# Nanobody design against a Giardia fibroblast growth factor family protein

Target, a fibroblast growth factor family protein from Giardia (possibly a single domain of it): MIELANRALIRLRSCNTGKYLRIMRTGEVNATGGKGPDAVFIVHRIDANHIKLNSAESTKYWLRVDPNGEIHTDGNSGQASRFVVKHDSRFNISLSPVECLDWHLGATRTGVVPPCTNVTSGRDGRFIVERVESWPTNY

Starting nanobody (VHH): QVQLVESGGGLVQPRGSLRLSCAASGFTFYILQMSWYRQAPGKEREMVSTISLFGANINYSDSVKGRFTISRDNAKNTVYLHMNSLKPEDTAVYYCNAKYDKRSPWGQGTQVTVSS

Modelled complex:
Amino acid sequence: MIELANRALIRLRSCNTGKYLRIMRTGEVNATGGKGPDAVFIVHRIDANHIKLNSAESTKYWLRVDPNGEIHTDGNSGQASRFVVKHDSRFNISLSPVECLDWHLGATRTGVVPPCTNVTSGRDGRFIVERVESWPTNY
Amino acid sequence: QVQLVESGGGLVQPRGSLRLSCAASGFTFYILQMSWYRQAPGKEREMVSTISLFGANINYSDSVKGRFTISRDNAKNTVYLHMNSLKPEDTAVYYCNAKYDKRSPWGQGTQVTVSS
């Protein structure tokens, strides 16, 4: 999908909060973000259905799911940083760690990112993909 | 294919100021991190400052904090280093570097000389 093409810059808006998934400078992950820089991810496409998500502003941070379903941002090696993408529609997706397809990346109504074991395939486990195609030029 | 061209160096008196520029070209994708490094005669190249794609993450080496300011113009793929309160120990060749997937090759650099 062009929205999740390799090296695409995207934001993921939680269907549960209406706000954006982000990795803060500290490495904290939440779904209370606006359209700021810490909500921008670089898509790293592994194959047709598998991606990794790297913070565009803090490139040392990658979304990773540990064996207990908990979200971390350290490192990008191995299967723990890979997600299977499932489309509900062109822009509405769910993301499951490749090692457990019943788990989902998600957000509570308050914007907490819970362990992937605690997320359904409903609203709490769905995101709207928004491609970032222009940005302010001067910093 | 990727090229970096540093400019703006020169001879300046202590406590003087300079503005360095680095124009980057030849990329097929956006540049993530842009950086300034410097190398004094007989010393290893050292990091001076870095700036992220959207400027939310800026770092300075301790030796330049409060005196140097990094900025970037993403429309021109150009990074700047505004150097104030220059000291003789800032004398070096200054190099920029850019990262889009991998780090770019080094350019020729621009000489900054602060007279004693």
């Amino acid at each position: 999908m062009i929205e999740l093409a390799n090296r695409a810059l995207i934001r993921l808006r939680s269907c549960n909060t209406g706000k954006y998934l982000r990795i803060m400078r500290t490495g904290e992950v939440n779904a209370t973000g606006g359209k700021g820089p810490d909500a921008v991810f670089i898509v790293h496409r592994i194959d047709a259905n598998h991606i990794k998500l790297n913070s565009a502003e803090s490139t040392k941070y990658w979304l990773r799911v540990d064996p207990n379903g908990e979200i971390h941002t350290d490192g990008n090696s191995g299967q723990a940083s890979r997600f299977v993408v499932k489309h509900d529609s062109r822009f509405n997706i769910s993301l499951s760690p490749v090692e457990c397809l019943d788990w989902h990346l998600g957000a509570t109504r308050t914007g907490v990112v819970p362990p992937c074991t605690n997320v359904t395939s409903g609203r709490d486990g769905r995101f709207i993909v928004e491609r970032v195609e222009s940005w302010p030029t001067n910093y | 294919q990727v090229q970096l061209v540093e400019s703006g160096g020169g001879l300046v008196q202590p406590r003087g100021s300079l503005r360095l520029s680095c124009a980057a070209s030849g990329f097929t994708f956006y540049i993530l991190q842009m950086s300034w490094y410097r190398q004094a005669p007989g010393k290893e190249r050292e990091m001076v400052s870095t700036i992220s794609l959207f400027g939310a993450n800026i770092n300075y080496s301790d030796s330049v904090k409060g005196r140097f300011t990094i900025s970037r113009d993403n429309a021109k793929n150009t990074v700047y280093l505004h150097m104030n309160s220059l000291k003789p120990e800032d004398t070096a060749v200054y190099y920029c570097n850019a990262k889009y997937d991998k780090r770019s090759p080094w350019g020729q650099g621009t000489q900054v000389t602060v007279s004693s």

The site combined target strand residues R7, L9 and I42, helix residue P37, and loop residues including R25, V40, A56 to T59 and the tail around W135. The nanobody's CDR1 and CDR3 met R7, its CDR2 gathered around E57, and its framework lay against T137 and Y139 in the tail. Residues are numbered sequentially along each chain, without an antibody numbering scheme.

All structures and binding outcomes here were predicted computationally, and none was measured in an experiment.

## 1. L53N

The first round replaced binder L53, in CDR2, which only grazed target L9, A56, E57 and Y139.

The result was a large predicted loss against the starting design. The variant could not be placed reliably on the target. Although its contacts were light, leucine may have filled a partly nonpolar space that suited a polar amide poorly.

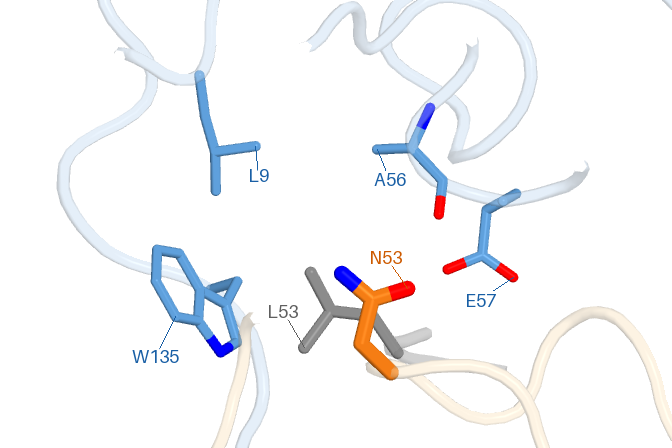
L53N overlaid on the earlier pose near target L9, A56, E57 and W135, with the old side chain gray, the new one orange and target residues blue. Dashes in these pictures mark polar contacts in a single prediction; only those that persist from model to model count as bonds in the text.

## 2. F29V+S52A+F54L

Binder F29, in CDR1, rested against target R7. In CDR2, S52 hydrogen-bonded to target E57, while F54 lay among P37, V40, E57, W135 and Y139 and made a backbone hydrogen bond to E57.

This combination badly underperformed the starting design in silico, and no dependable pose emerged. Two aromatic rings and a hydroxyl had gone at once, so the loss could not be assigned to any one replacement.

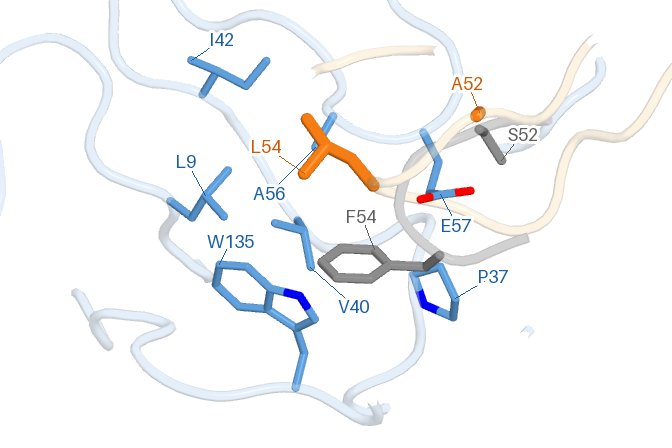
F54L and S52A overlaid on the earlier pose, with target L9, P37, V40, I42, A56, E57 and W135.

## 3. F54K

Here binder F54 alone was replaced, exchanging the ring that lay against target P37, V40, E57, W135 and Y139 for a flexible, positively charged chain.

The modelled interaction got much weaker, and the binding position became uncertain. Lysine might in principle have paired with E57, but the surroundings were mostly nonpolar. They probably favored a broad hydrophobic ring and made a charge costly to bury.

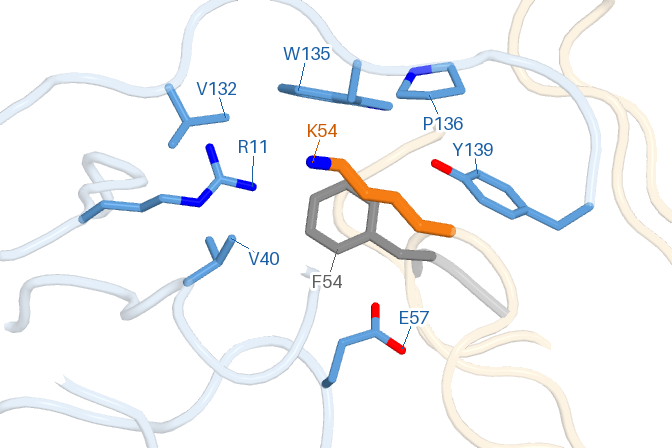
F54K overlaid on the earlier pose, with target R11, V40, E57, V132, W135, P136 and Y139.

## 4. Q33D

Binder Q33, in CDR1, had no consistent contact with the target.

Replacing it with aspartate gave a predicted gain, and this variant became the best design so far. D33 formed a hydrogen bond with target T59. The short carboxylate side chain probably held an acceptor at a suitable distance from the threonine hydroxyl, where the longer glutamine had found no steady partner.

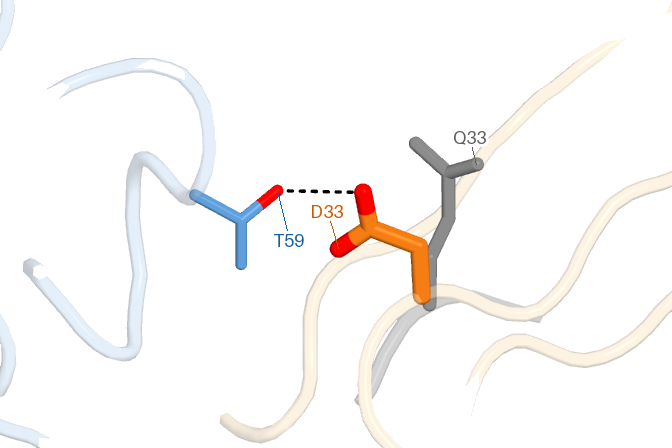
Q33D beside target T59.

## 5. D101H

Binder D101, in CDR3, had formed a salt bridge with target R7 in the starting design, but only brushed it in the Q33D design.

Histidine was expected to reduce affinity and was not kept. H101 both hydrogen-bonded to R7 and lay against it, so the contacts alone did not explain the loss. Removing a negative charge near the arginine may have carried a cost in this background.

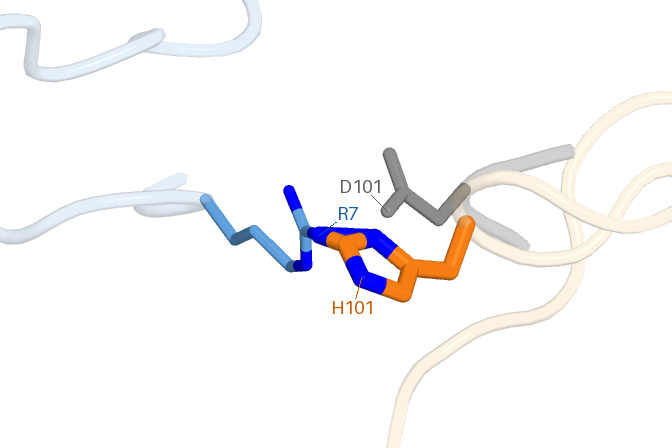
D101H beside target R7.

## 6. S52G

This round removed the side chain of binder S52, which sat against target E57 and hydrogen-bonded to it.

Compared with the Q33D design, the predicted loss was large, and the variant had no trustworthy pose. Glycine lacks the hydroxyl and makes a backbone more flexible. With the rest of the interface as it then stood, CDR2 may have depended on serine to stay in position.

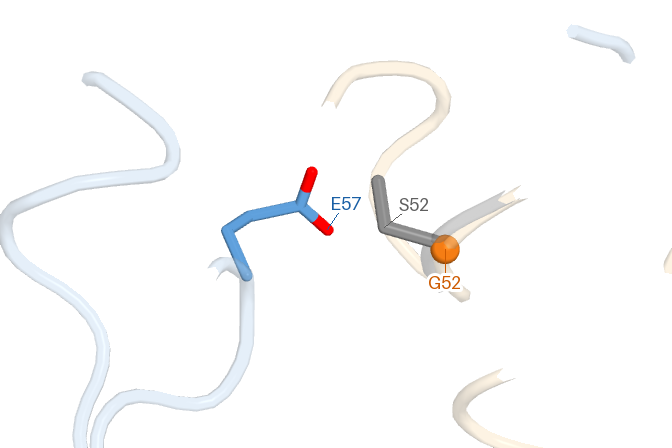
S52G overlaid on the earlier pose, next to target E57.

## 7. Y100D

Binder Y100, in CDR3, hydrogen-bonded to target R7 through its backbone.

The aspartate variant fell far short of the best design so far in silico and did not settle into a clear pose. Aspartate could have made the same backbone bond, so that contact did not explain the result. The tyrosine ring may instead have supported the shape of CDR3.

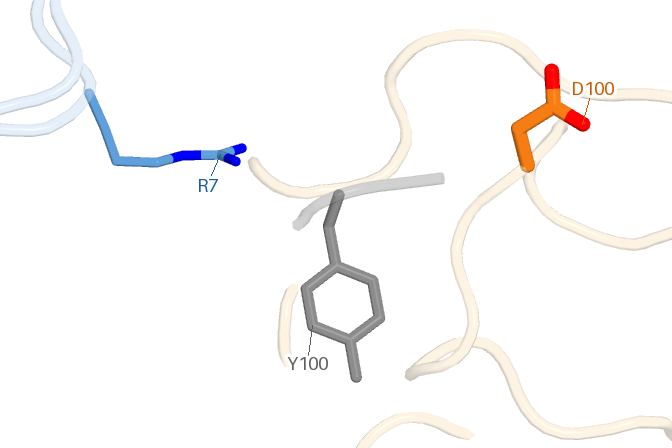
Y100D overlaid on the earlier pose, next to target R7.

## 8. S52H

Binder S52, still hydrogen-bonded to target E57 and in close contact with it, was this time replaced by histidine.

The modelled interaction weakened sharply, leaving no reliable placement. Histidine can also donate a hydrogen bond, but its ring was probably too bulky for the space between CDR2 and the target's E57 loop.

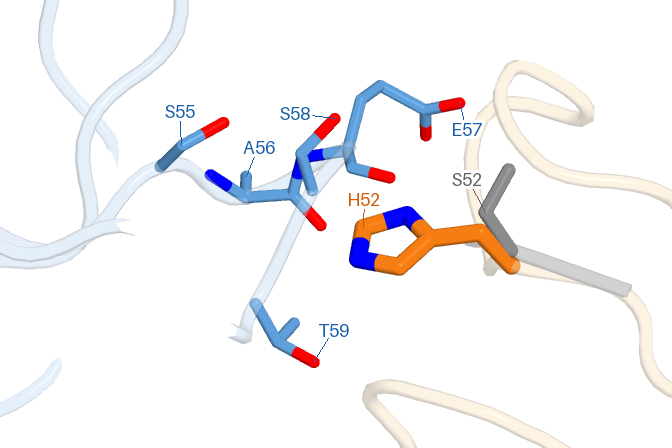
S52H overlaid on the earlier pose, with target S55, A56, E57, S58 and T59.

## 9. F29D+D101H+R103E

Binder F29 leaned on target R7, D101 touched the same arginine only lightly, and R103, also in CDR3, had no lasting target contact.

Together the replacements outperformed the Q33D design in silico, and all three were carried forward. D29 formed a salt bridge with R7, H101 hydrogen-bonded to R7 and rested against it, and E103 stayed out of steady contact. In CDR2, G55 gained a backbone hydrogen bond to target E57, while N57 lost its bond to target R25.

The new charge pair was a plausible source of the gain, but this round could not separate the three contributions.

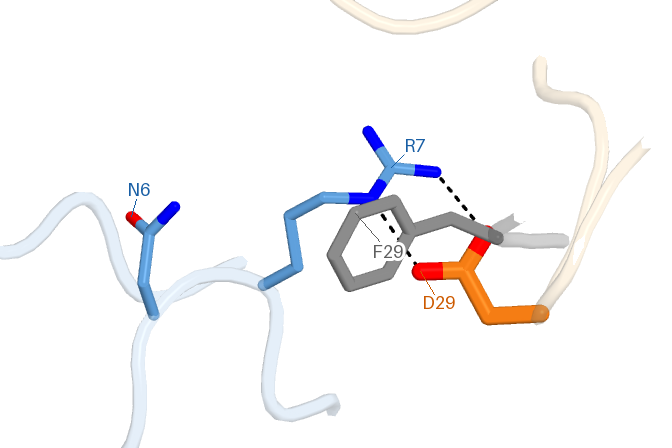
F29D with target N6 and R7.

## 10. Y30E+L32Y+Y100F

Binder Y30, in CDR1, lay against target R7, L9 and W135 and was tied to R7 by hydrogen bonds involving each residue's backbone. Nearby L32 contacted target I42, while Y100 now only skimmed R7.

The set was expected to reduce affinity greatly, and its pose was uncertain. Putting a charge beside L9 and W135, crowding I42 with a larger ring, or removing the Y100 hydroxyl could each have contributed.

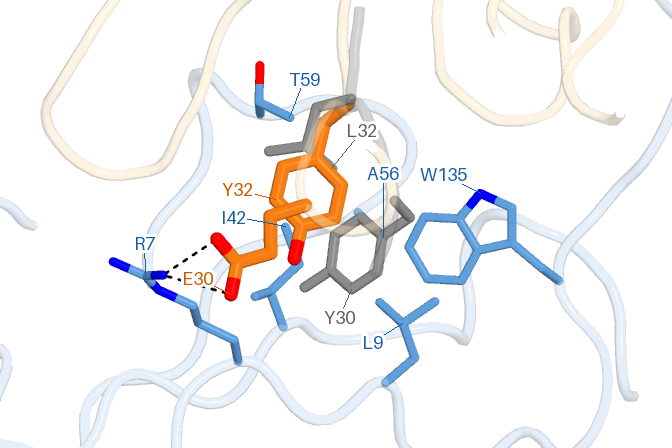
Y30E and L32Y with target R7, L9, I42, A56, T59 and W135.

## 11. L32V+S52R+F54L

Binder L32 touched target I42, and S52 hydrogen-bonded to E57. F54 covered P37, V40, E57, W135 and Y139, with its backbone also bonded to E57.

A large predicted loss followed, with no convincing pose. Valine and leucine may have underfilled the nonpolar sites, and arginine may have been too large for position 52 despite the nearby glutamate. These effects could not be told apart.

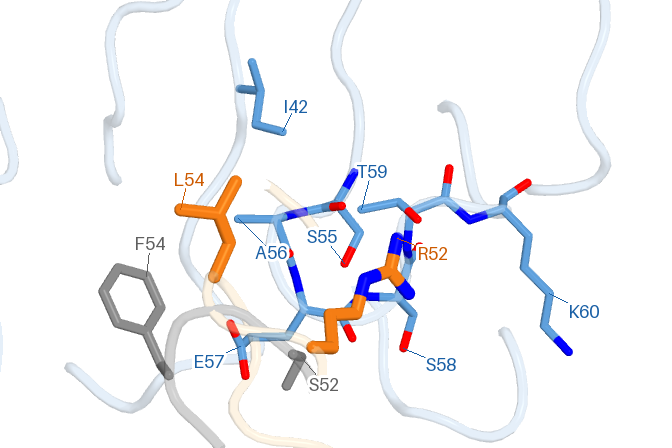
F54L and S52R overlaid on the earlier pose, with target I42, S55, A56, E57, S58, T59 and K60.

## 12. D29F

This round restored phenylalanine at binder position 29, where aspartate formed a salt bridge with target R7, and retained H101 and E103.

The modelled interaction got weaker, so D29 stayed. F29 simply rested on R7. Binder Y30 lost the hydrogen bond from its own backbone to R7, and G55 lost its bond to target E57, although N57 regained one to target R25.

Because only position 29 changed, this comparison credited D29 with part of the gain in round 9. Charge pairing apparently suited R7 better than an aromatic face.

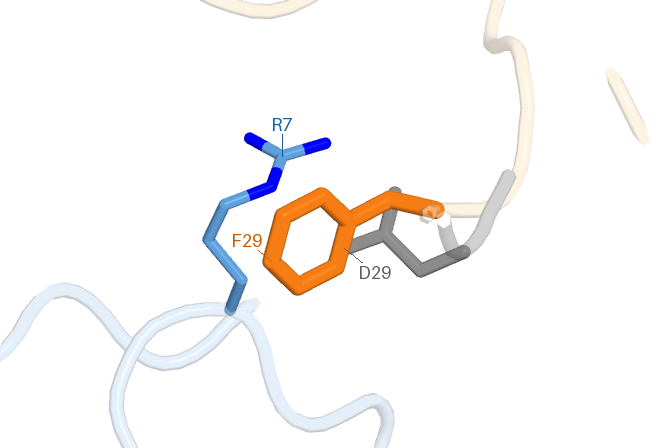
D29F beside target R7.

## 13. Y30E

Binder Y30 was now replaced on its own. It had been hydrogen-bonded to target R7, with its ring against R7, L9 and W135.

Glutamate underperformed the best design so far by a wide margin in silico and gave no credible pose. This replacement alone was therefore enough to produce a loss like that of round 10. Although an acid suited neighboring position 29, position 30 probably needed a ring to cover the nonpolar surface of L9 and W135.

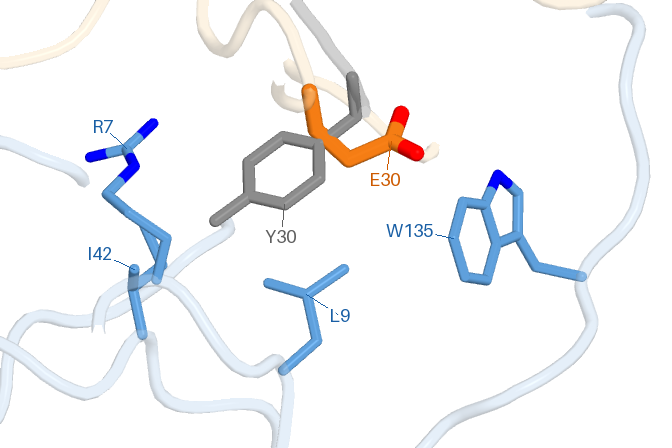
Y30E with target R7, L9, I42 and W135.

## 14. S52G

The replacement from round 6 was tried in the design that now also carried D29, H101 and E103. Binder S52 still contacted target E57 and hydrogen-bonded to it.

This time glycine was expected to enhance affinity, and it was carried forward. G52 hardly met E57, but binder N57 now lay against that glutamate and gained a backbone hydrogen bond to it, and L53 settled against target W135. Binder I51 and framework R72 lost their contacts with target Y139.

Glycine may have let CDR2 fit more closely around E57. One reading of the opposite outcomes was that this freedom helped only once the R7 side of the interface was better anchored.

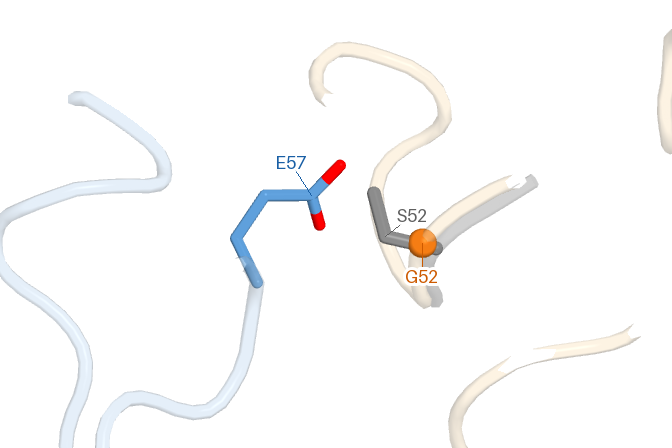
S52G beside target E57.

## 15. A56Y

Binder A56, in CDR2, sat against target P37 and E57, and its backbone hydrogen-bonded to R25 and E57.

Tyrosine brought a predicted loss, and alanine was retained. Y56 spread across target R25, P37, D38 and E57 and kept the backbone bond to E57, but not the one to R25. Binder L53 lost contact with target W135, and N57 lost its hydrogen bond to S58. The framework shifted along the target's tail, with R72 bonding to Y139 instead of T137, and N74 and A75 gaining contacts with T137.

The larger ring touched more surface but probably pushed CDR2 out of its close fit.

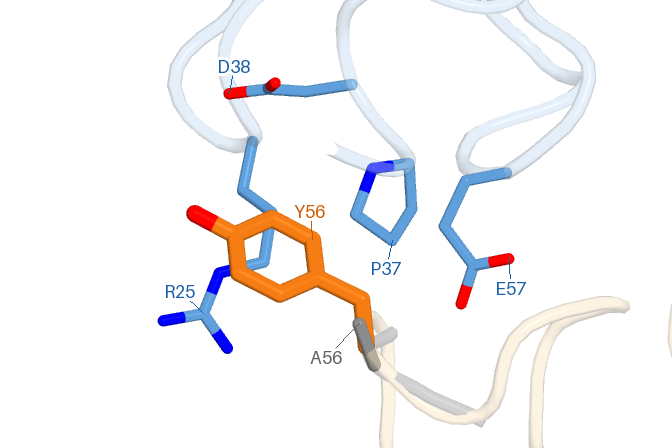
A56Y with target R25, P37, D38 and E57.

## 16. H101D

Binder H101, which rested on target R7 and hydrogen-bonded to it, was returned to aspartate.

Predicted binding was essentially unchanged, and the best design so far kept its histidine. D101 formed a salt bridge with R7, and binder K99 gained a close contact with target T59. Taken with round 5, this gave no sign that histidine itself was an advantage. With D29 already paired with R7, either side chain seemed adequate.

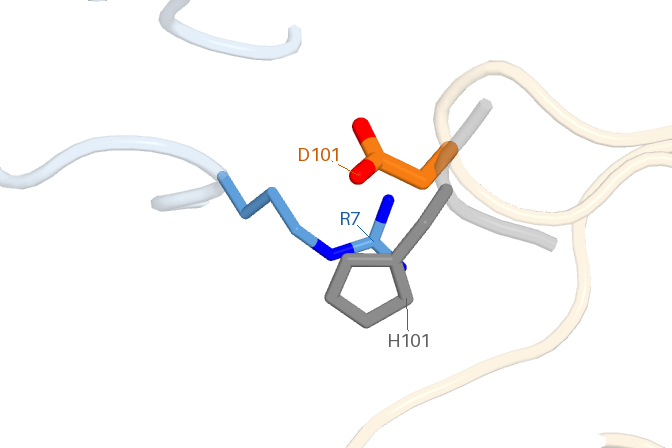
H101D beside target R7.

## Final design

The best design overall came from round 14 and carried F29D+Q33D+S52G+D101H+R103E: QVQLVESGGGLVQPRGSLRLSCAASGFTDYILDMSWYRQAPGKEREMVSTIGLFGANINYSDSVKGRFTISRDNAKNTVYLHMNSLKPEDTAVYYCNAKYHKESPWGQGTQVTVSS

It far outperformed the starting nanobody in silico, and its interface was predicted with confidence.

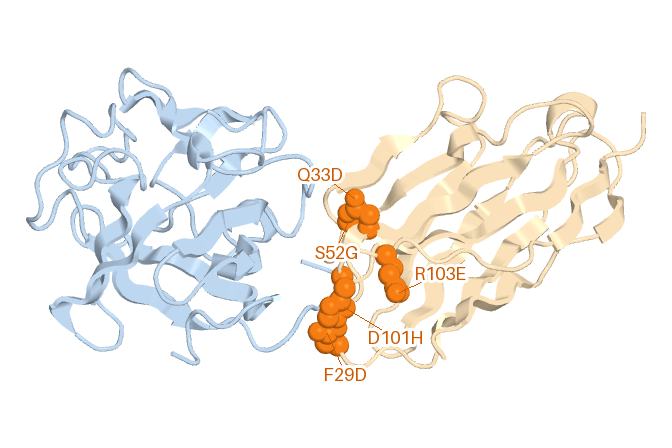
The final complex, with the target pale blue, the binder pale orange and the side chains that differ from the start as orange spheres.

## What the target wants from a binder

Around target R7, the predictions favored an acid at binder position 29 and tyrosine at 30, whose ring also covered L9 and W135. Histidine or aspartate then served about equally at 101, while the value of E103 was never isolated. Target T59 favored a short acceptor, D33, and also hydrogen-bonded to binder K99.

Around target E57, the predictions favored a compact CDR2 that bonded through its backbone from L53 to N57. Hydrophobic L53 and aromatic F54 met W135, with F54 also covering P37 and V40. Small side chains suited 52 and 56, although glycine at 52 helped only after the replacements of round 9. Binder L32 against target I42, and framework R72 and N74 against the tail, completed the interface but were never tested individually.

The predictions disfavored a charge in place of the rings at 30, 54 or 100, a polar amide at 53, and bulk at 52 or 56, even where a larger side chain reached more of the target.